The starting design was a 124-residue nanobody (VHH) that sat against a patch of strands and loops on HisH, a subunit of imidazole glycerol phosphate synthase from Gammaproteobacteria, holding on almost entirely through CDR3. All structures here were generated by modelling, and the effects on binding were predicted from them rather than measured.

Target sequence: MVPHKQRWIRCRERELFDLIKACTQPVLGICLGMQLLGRRSEESNGVDLLGIIDEDVPKMTDFGLPLPHMGWNRVYPQAGNRLFQGIEDGAYFYFVHSYAMPVNPWTIAQCNYGEPFTAAVHKDNFYGVQFHPERSGAAGAKLLKNFLEM

Starting nanobody: QVQLVESGGGLVQAGGSLRLSCAASRRAGDLRTMAWFRQAPGKEREFVAKINLDDDYTTYGDSVKGRFTISRDKGKNTVYLQMDSLKPEDTAVYYCAATYPVFRRNSADLYVYWGQGTQVTVSS

Numbering runs sequentially along each chain, without an antibody scheme. Binder Y100 lay against target V103, N104 and P105, while binder F103, R105 and L110 gathered around target Y76. Binder V102 made a backbone-to-backbone hydrogen bond with target A79, and binder T99 and the L110 backbone hydrogen-bonded to target Q110. Each variant was made from, and compared with, the best design so far, called the reference.

## Variant 1: D109N and V112S

The predicted consequence of D109N with V112S for complex formation was a large loss. Binder D109 had only grazed target N112 and P116, whereas binder V112 had rested on target V103 and P116. The variant could not be placed reliably. Putting a polar serine against those nonpolar residues may have hurt, but neither change was tested alone.

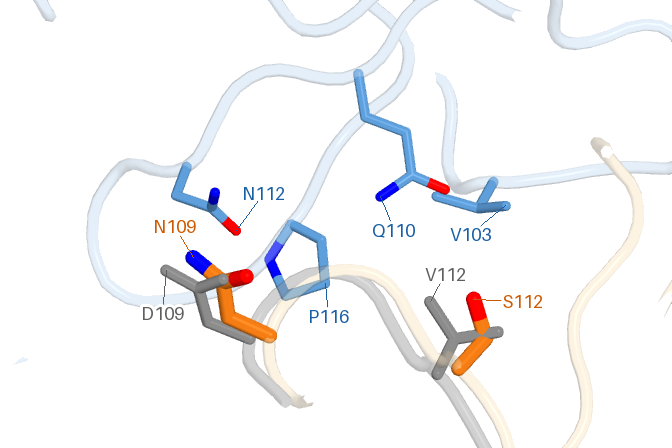
D109N and V112S near target V103, Q110, N112 and P116, with old side chains in gray, new ones in orange and target residues in blue. Throughout, dashed lines are the polar contacts of just the one model drawn; the text follows the consensus of the predictions, so the two can differ.

## Variant 2: F103W

What F103W did to predicted binding was weaken it sharply. The binder's phenylalanine had fitted against target Y76, P77 and Q110, and with tryptophan no trustworthy pose emerged. The larger indole probably needed more room than this spot offered.

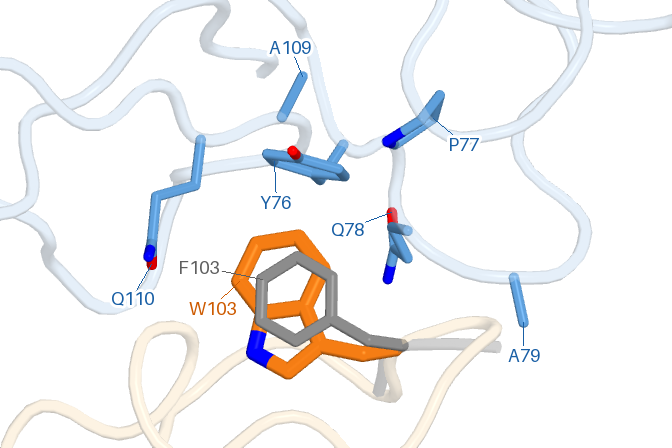
F103W beside target Y76, P77, Q78 and Q110.

## Variant 3: Y100W and V102A

The thing to know about Y100W with V102A is that the pair greatly weakened the modelled interaction. Binder Y100 had covered the target's V103 to P105 loop, and binder V102 had bonded to target A79 through its backbone, which alanine could in principle still do. That casts suspicion on the bulky tryptophan, though the uncertain pose and the paired changes left the cause open.

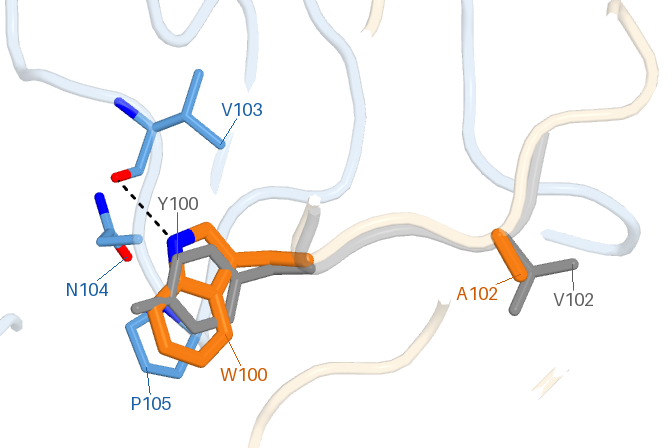
Y100W and V102A, with target V103, N104 and P105.

## Variant 4: Y100H

For Y100H, the computed result was a loss in binding. Histidine still touched target V103, N104 and P105, just as tyrosine had, so the contacts alone did not explain it. A smaller, more polar ring may simply have covered that loop less well.

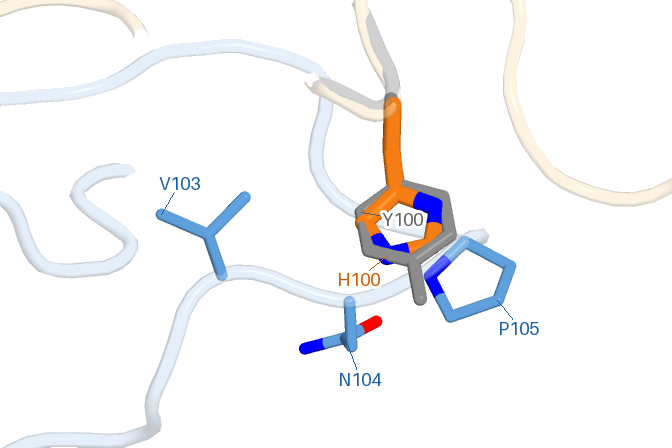
Y100H against target V103, N104 and P105.

## Variant 5: R104E and V112P

What R104E and V112P did together was strengthen predicted binding, and this variant became the reference. Binder R104 had leaned on target A79 and D89, while the glutamate only brushed A79. Binder P112 kept valine's contacts with target V103 and P116, and binder F103 picked up target Q78. Proline may have stiffened the loop while preserving a nonpolar contact, but the credit could not be divided between the changes.

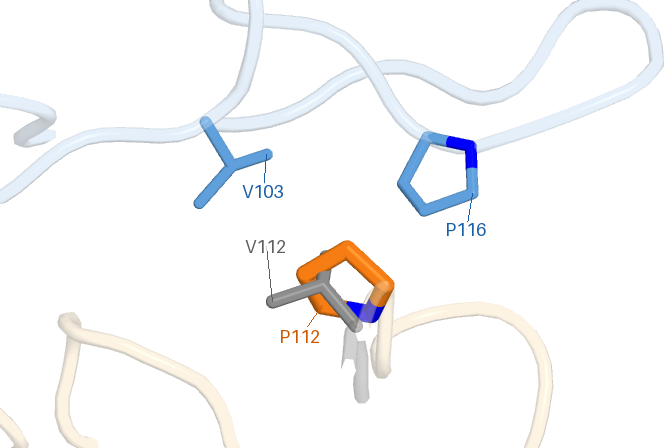
V112P beside target V103 and P116.

## Variant 6: Y100H and Y111K

The main point about Y100H with Y111K is that it severely weakened the predicted interaction. In the reference, binder Y100 had lain on the target's V103 to P105 loop, and binder Y111 had scarcely reached target P116. No dependable pose remained. Histidine alone had cost less in the starting design, so lysine may have added damage, perhaps by disturbing the shape of CDR3.

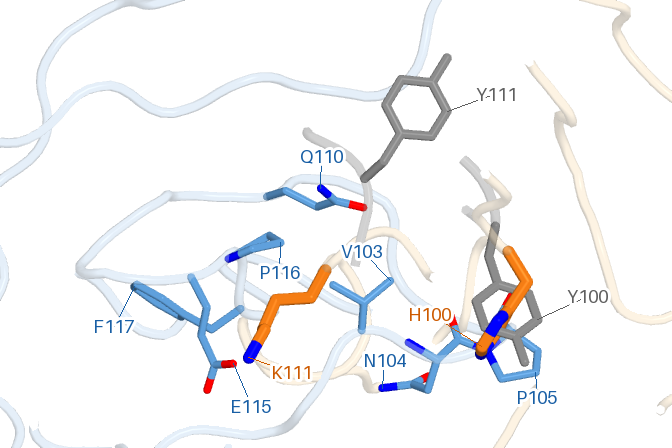
Y100H and Y111K laid onto the earlier design's pose, near target V103, N104, P105 and P116.

## Variant 7: Y100H and L110W

Combining Y100H with L110W brought a large predicted loss. Binder L110 had set its side chain against target Y76 while its backbone bonded to target Q110, and the variant's placement was too uncertain to interpret. Tryptophan may have crowded that arrangement, compounding the cost of replacing binder Y100.

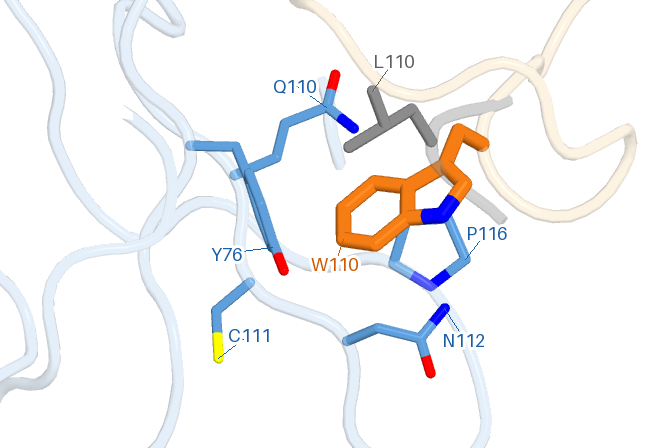
L110W near target Y76, Q110, N112 and P116.

## Variant 8: D109F

What D109F did to modelled binding was strengthen it. In the reference, binder D109 made a backbone hydrogen bond to target N112. Phenylalanine kept that bond and also reached target Y76, so the gain plausibly came from adding an aromatic surface against the tyrosine. D109F joined R104E and V112P in the new reference.

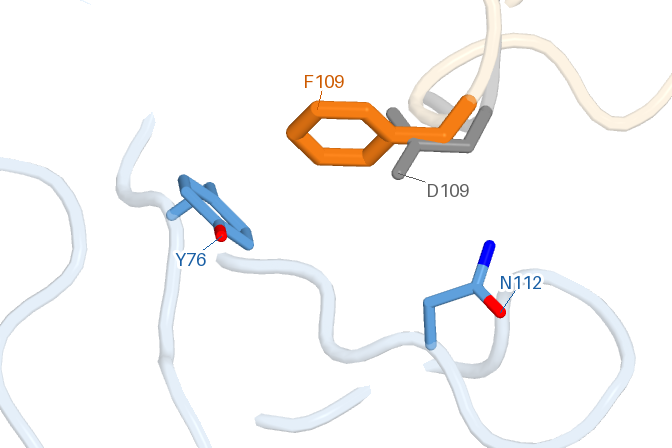
D109F with target Y76 and N112.

## Variant 9: Y100K and F109S

The thing to know about Y100K with F109S is that predicted binding fell steeply. The changes removed two binder rings, one from the target's V103 to P105 loop and one from target Y76, and no convincing complex was found. A charged lysine and a small serine were presumably poor substitutes for those broad surfaces.

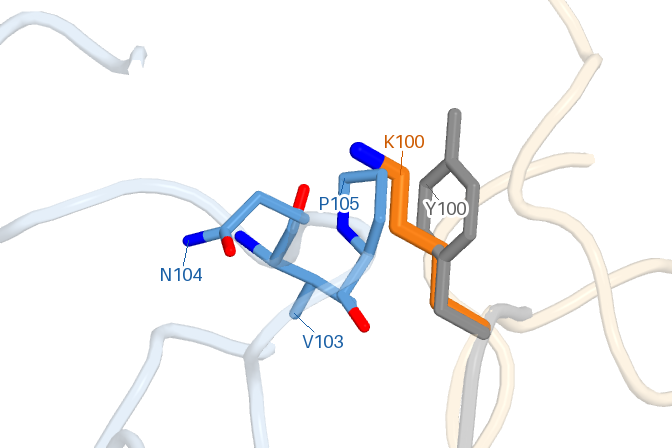
Y100K laid onto the earlier design's pose, beside target V103, N104 and P105.

## Variant 10: R32K

The predicted consequence of R32K was essentially no difference, and the reference stayed. Binder R32, in CDR1, had hydrogen-bonded to target Q78, whereas lysine found no lasting partner. That bond therefore seemed dispensable, at least when a long, positive side chain remained.

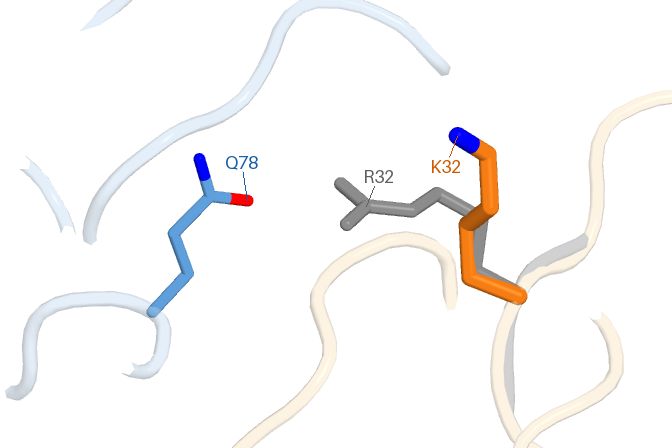
R32K near target Q78.

## Variant 11: Y100L and F109M

What Y100L and F109M did to expected binding was weaken it greatly. The binder's rings on the target's V103 to P105 loop and on target Y76 gave way to aliphatic side chains, and the pose became unreliable. Hydrophobicity alone was apparently insufficient at one or both positions.

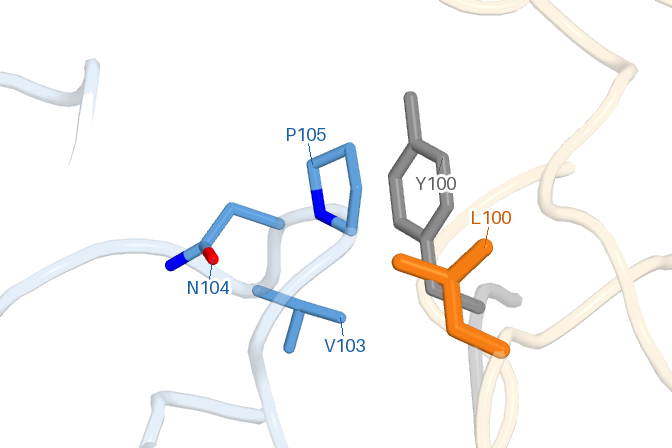
Y100L beside target V103, N104 and P105.

## Variant 12: F109S

The point about F109S alone is that it weakened the computed interaction. Serine retained the backbone hydrogen bond to target N112 but lost the contact with target Y76. This mirrored D109F and supported the idea that the ring supplied the advantage at this position.

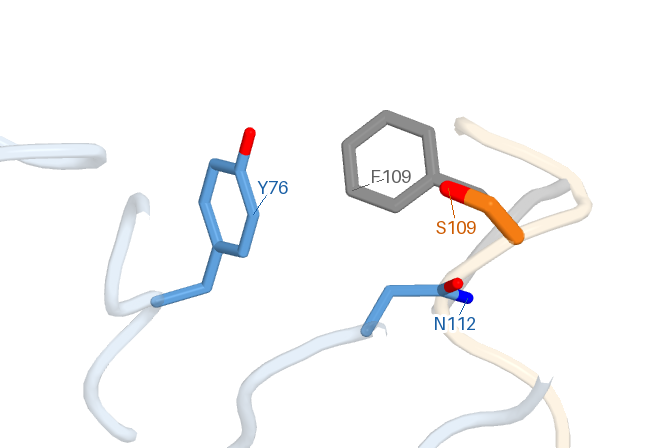
F109S with target Y76 and N112.

## Variant 13: R105Y

For complex formation, R105Y meant a predicted loss. Binder R105 had lain along target Y76 and formed a salt bridge with target D89. Tyrosine touched both residues but had no positive charge to pair with the aspartate, which probably accounted for the decline.

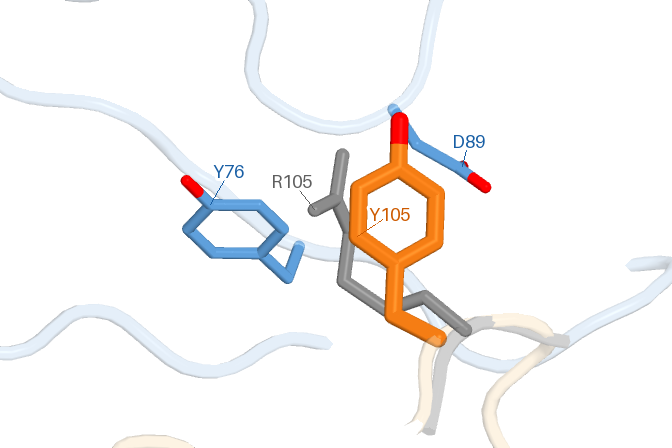
R105Y beside target Y76 and D89.

## Variant 14: F103L and Y113W

What F103L and Y113W did to predicted binding was improve it, and both were carried into the reference. Binder F103 had contacted target Y76, P77, Q78 and Q110, while leucine merely skimmed Q110. At binder position 113, a hydrogen bond to the backbone of target V103 gave way to tryptophan packing against that residue.

Nearby, binder V102 gained side contact with target A79, binder E104 met target D89, and binder R105 added a hydrogen bond to the D89 backbone, while binder P101 left target T107. The smaller leucine may have let the loop resettle, or tryptophan may have supplied the benefit; neither was tried separately.

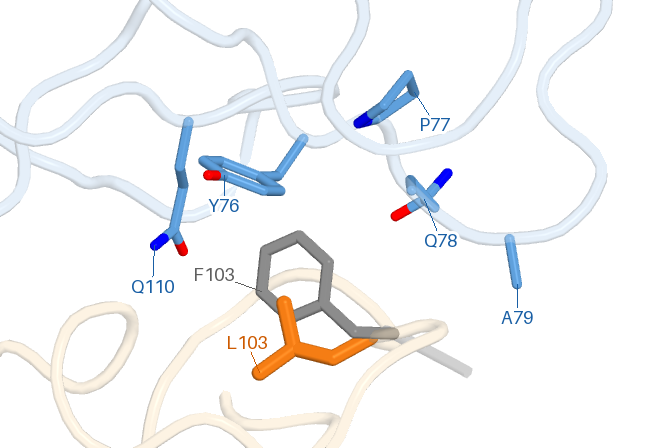
F103L near target Y76, P77, Q78, A79 and Q110.

## Variant 15: Y100L and E104D

The thing to know about Y100L with E104D is that it left the modelled interaction far weaker. Binder Y100 had still covered the target's V103 to P105 loop, and binder E104 had touched target A79 and D89. With no credible pose, the effect of shortening the acid was unclear, but the result matched the earlier losses whenever Y100 was replaced.

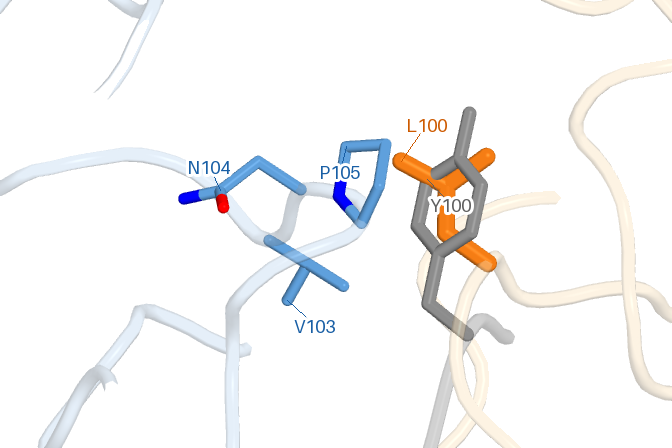
Y100L with target V103, N104 and P105.

## Variant 16: R32L

The computed consequence of R32L was a loss in binding. Like lysine, leucine gave up the hydrogen bond to target Q78, so that alone could not explain it. Binder P101 regained target T107, but binder V102 lost its packing against target A79, and binder R105 lost its bond to the target D89 backbone. A long, positive residue here may have helped position CDR3.

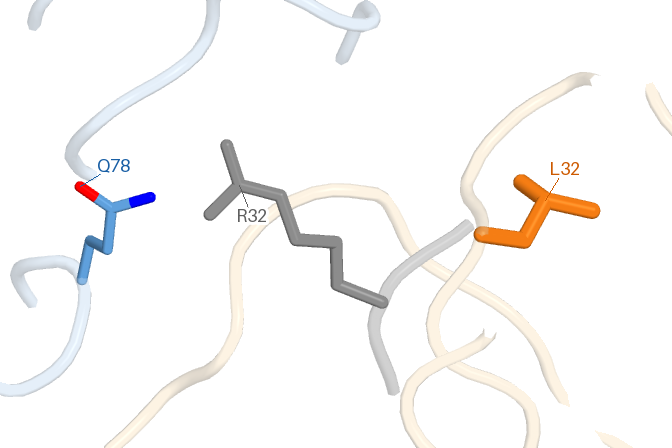
R32L near target Q78.

## Variant 17: P101L and L110W

What P101L and L110W did to predicted binding was cut it drastically. Binder P101 had sat against target Q78 and Q110, and binder L110 had engaged target Y76 and Q110. The variant had no well-defined placement. Lost proline rigidity or tryptophan's bulk could have been responsible, but neither change was ever isolated.

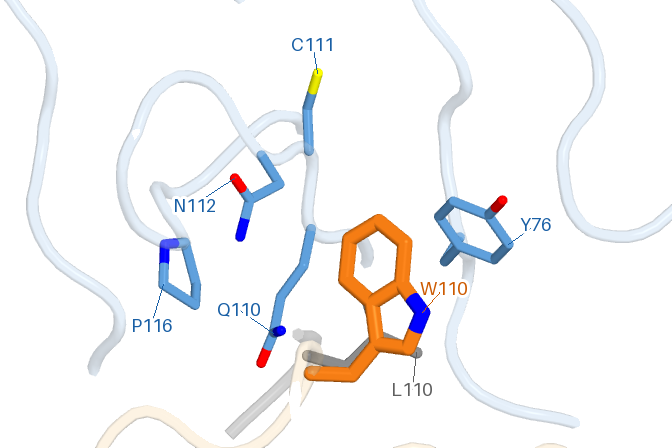
L110W beside target Y76, Q110, N112 and P116.

## The final design and what the target favored

The best design was variant 14, carrying F103L, R104E, D109F, V112P and Y113W. It was predicted to bind far better than the start, and its interface was modelled with confidence.

Final nanobody: QVQLVESGGGLVQAGGSLRLSCAASRRAGDLRTMAWFRQAPGKEREFVAKINLDDDYTTYGDSVKGRFTISRDKGKNTVYLQMDSLKPEDTAVYYCAATYPVLERNSAFLYPWWGQGTQVTVSS

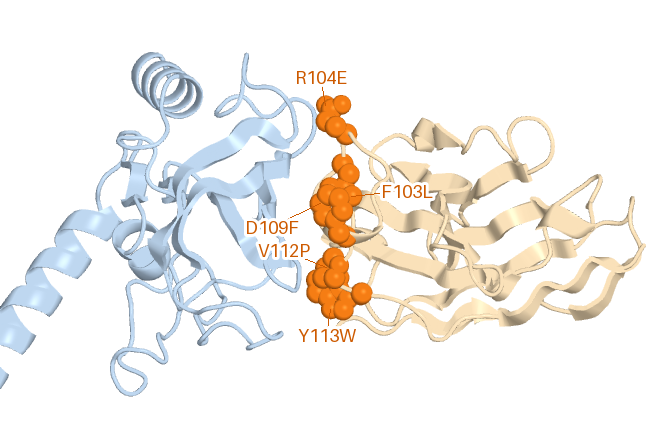
The whole final complex, with the target in pale blue, the binder in pale orange and side chains that differ from the start as orange spheres.

The predictions favored a CDR3 that covered two target patches. At the first, they preferred binder Y100 against target V103, N104 and P105, with nonpolar support from binder P112 and W113 on target V103. At the second, around target Y76, they favored phenylalanine at binder position 109, the retained L110, and arginine at 105, which also paired with target D89. Hydrogen bonds tied the loop down, from binder T99 to target Q110 and from the backbones of binder V102, F109 and L110 to target A79, N112 and Q110, respectively. In CDR1, either arginine or lysine suited position 32.

The predictions argued against replacing binder Y100, removing the ring at 109, trading the positive residues at 32 or 105 for neutral ones, or enlarging 103 to tryptophan. Tryptophan at binder position 110 and serine at 112 also looked unfavorable, although that evidence, like the support for L103, E104, P112 and W113, came only from paired changes.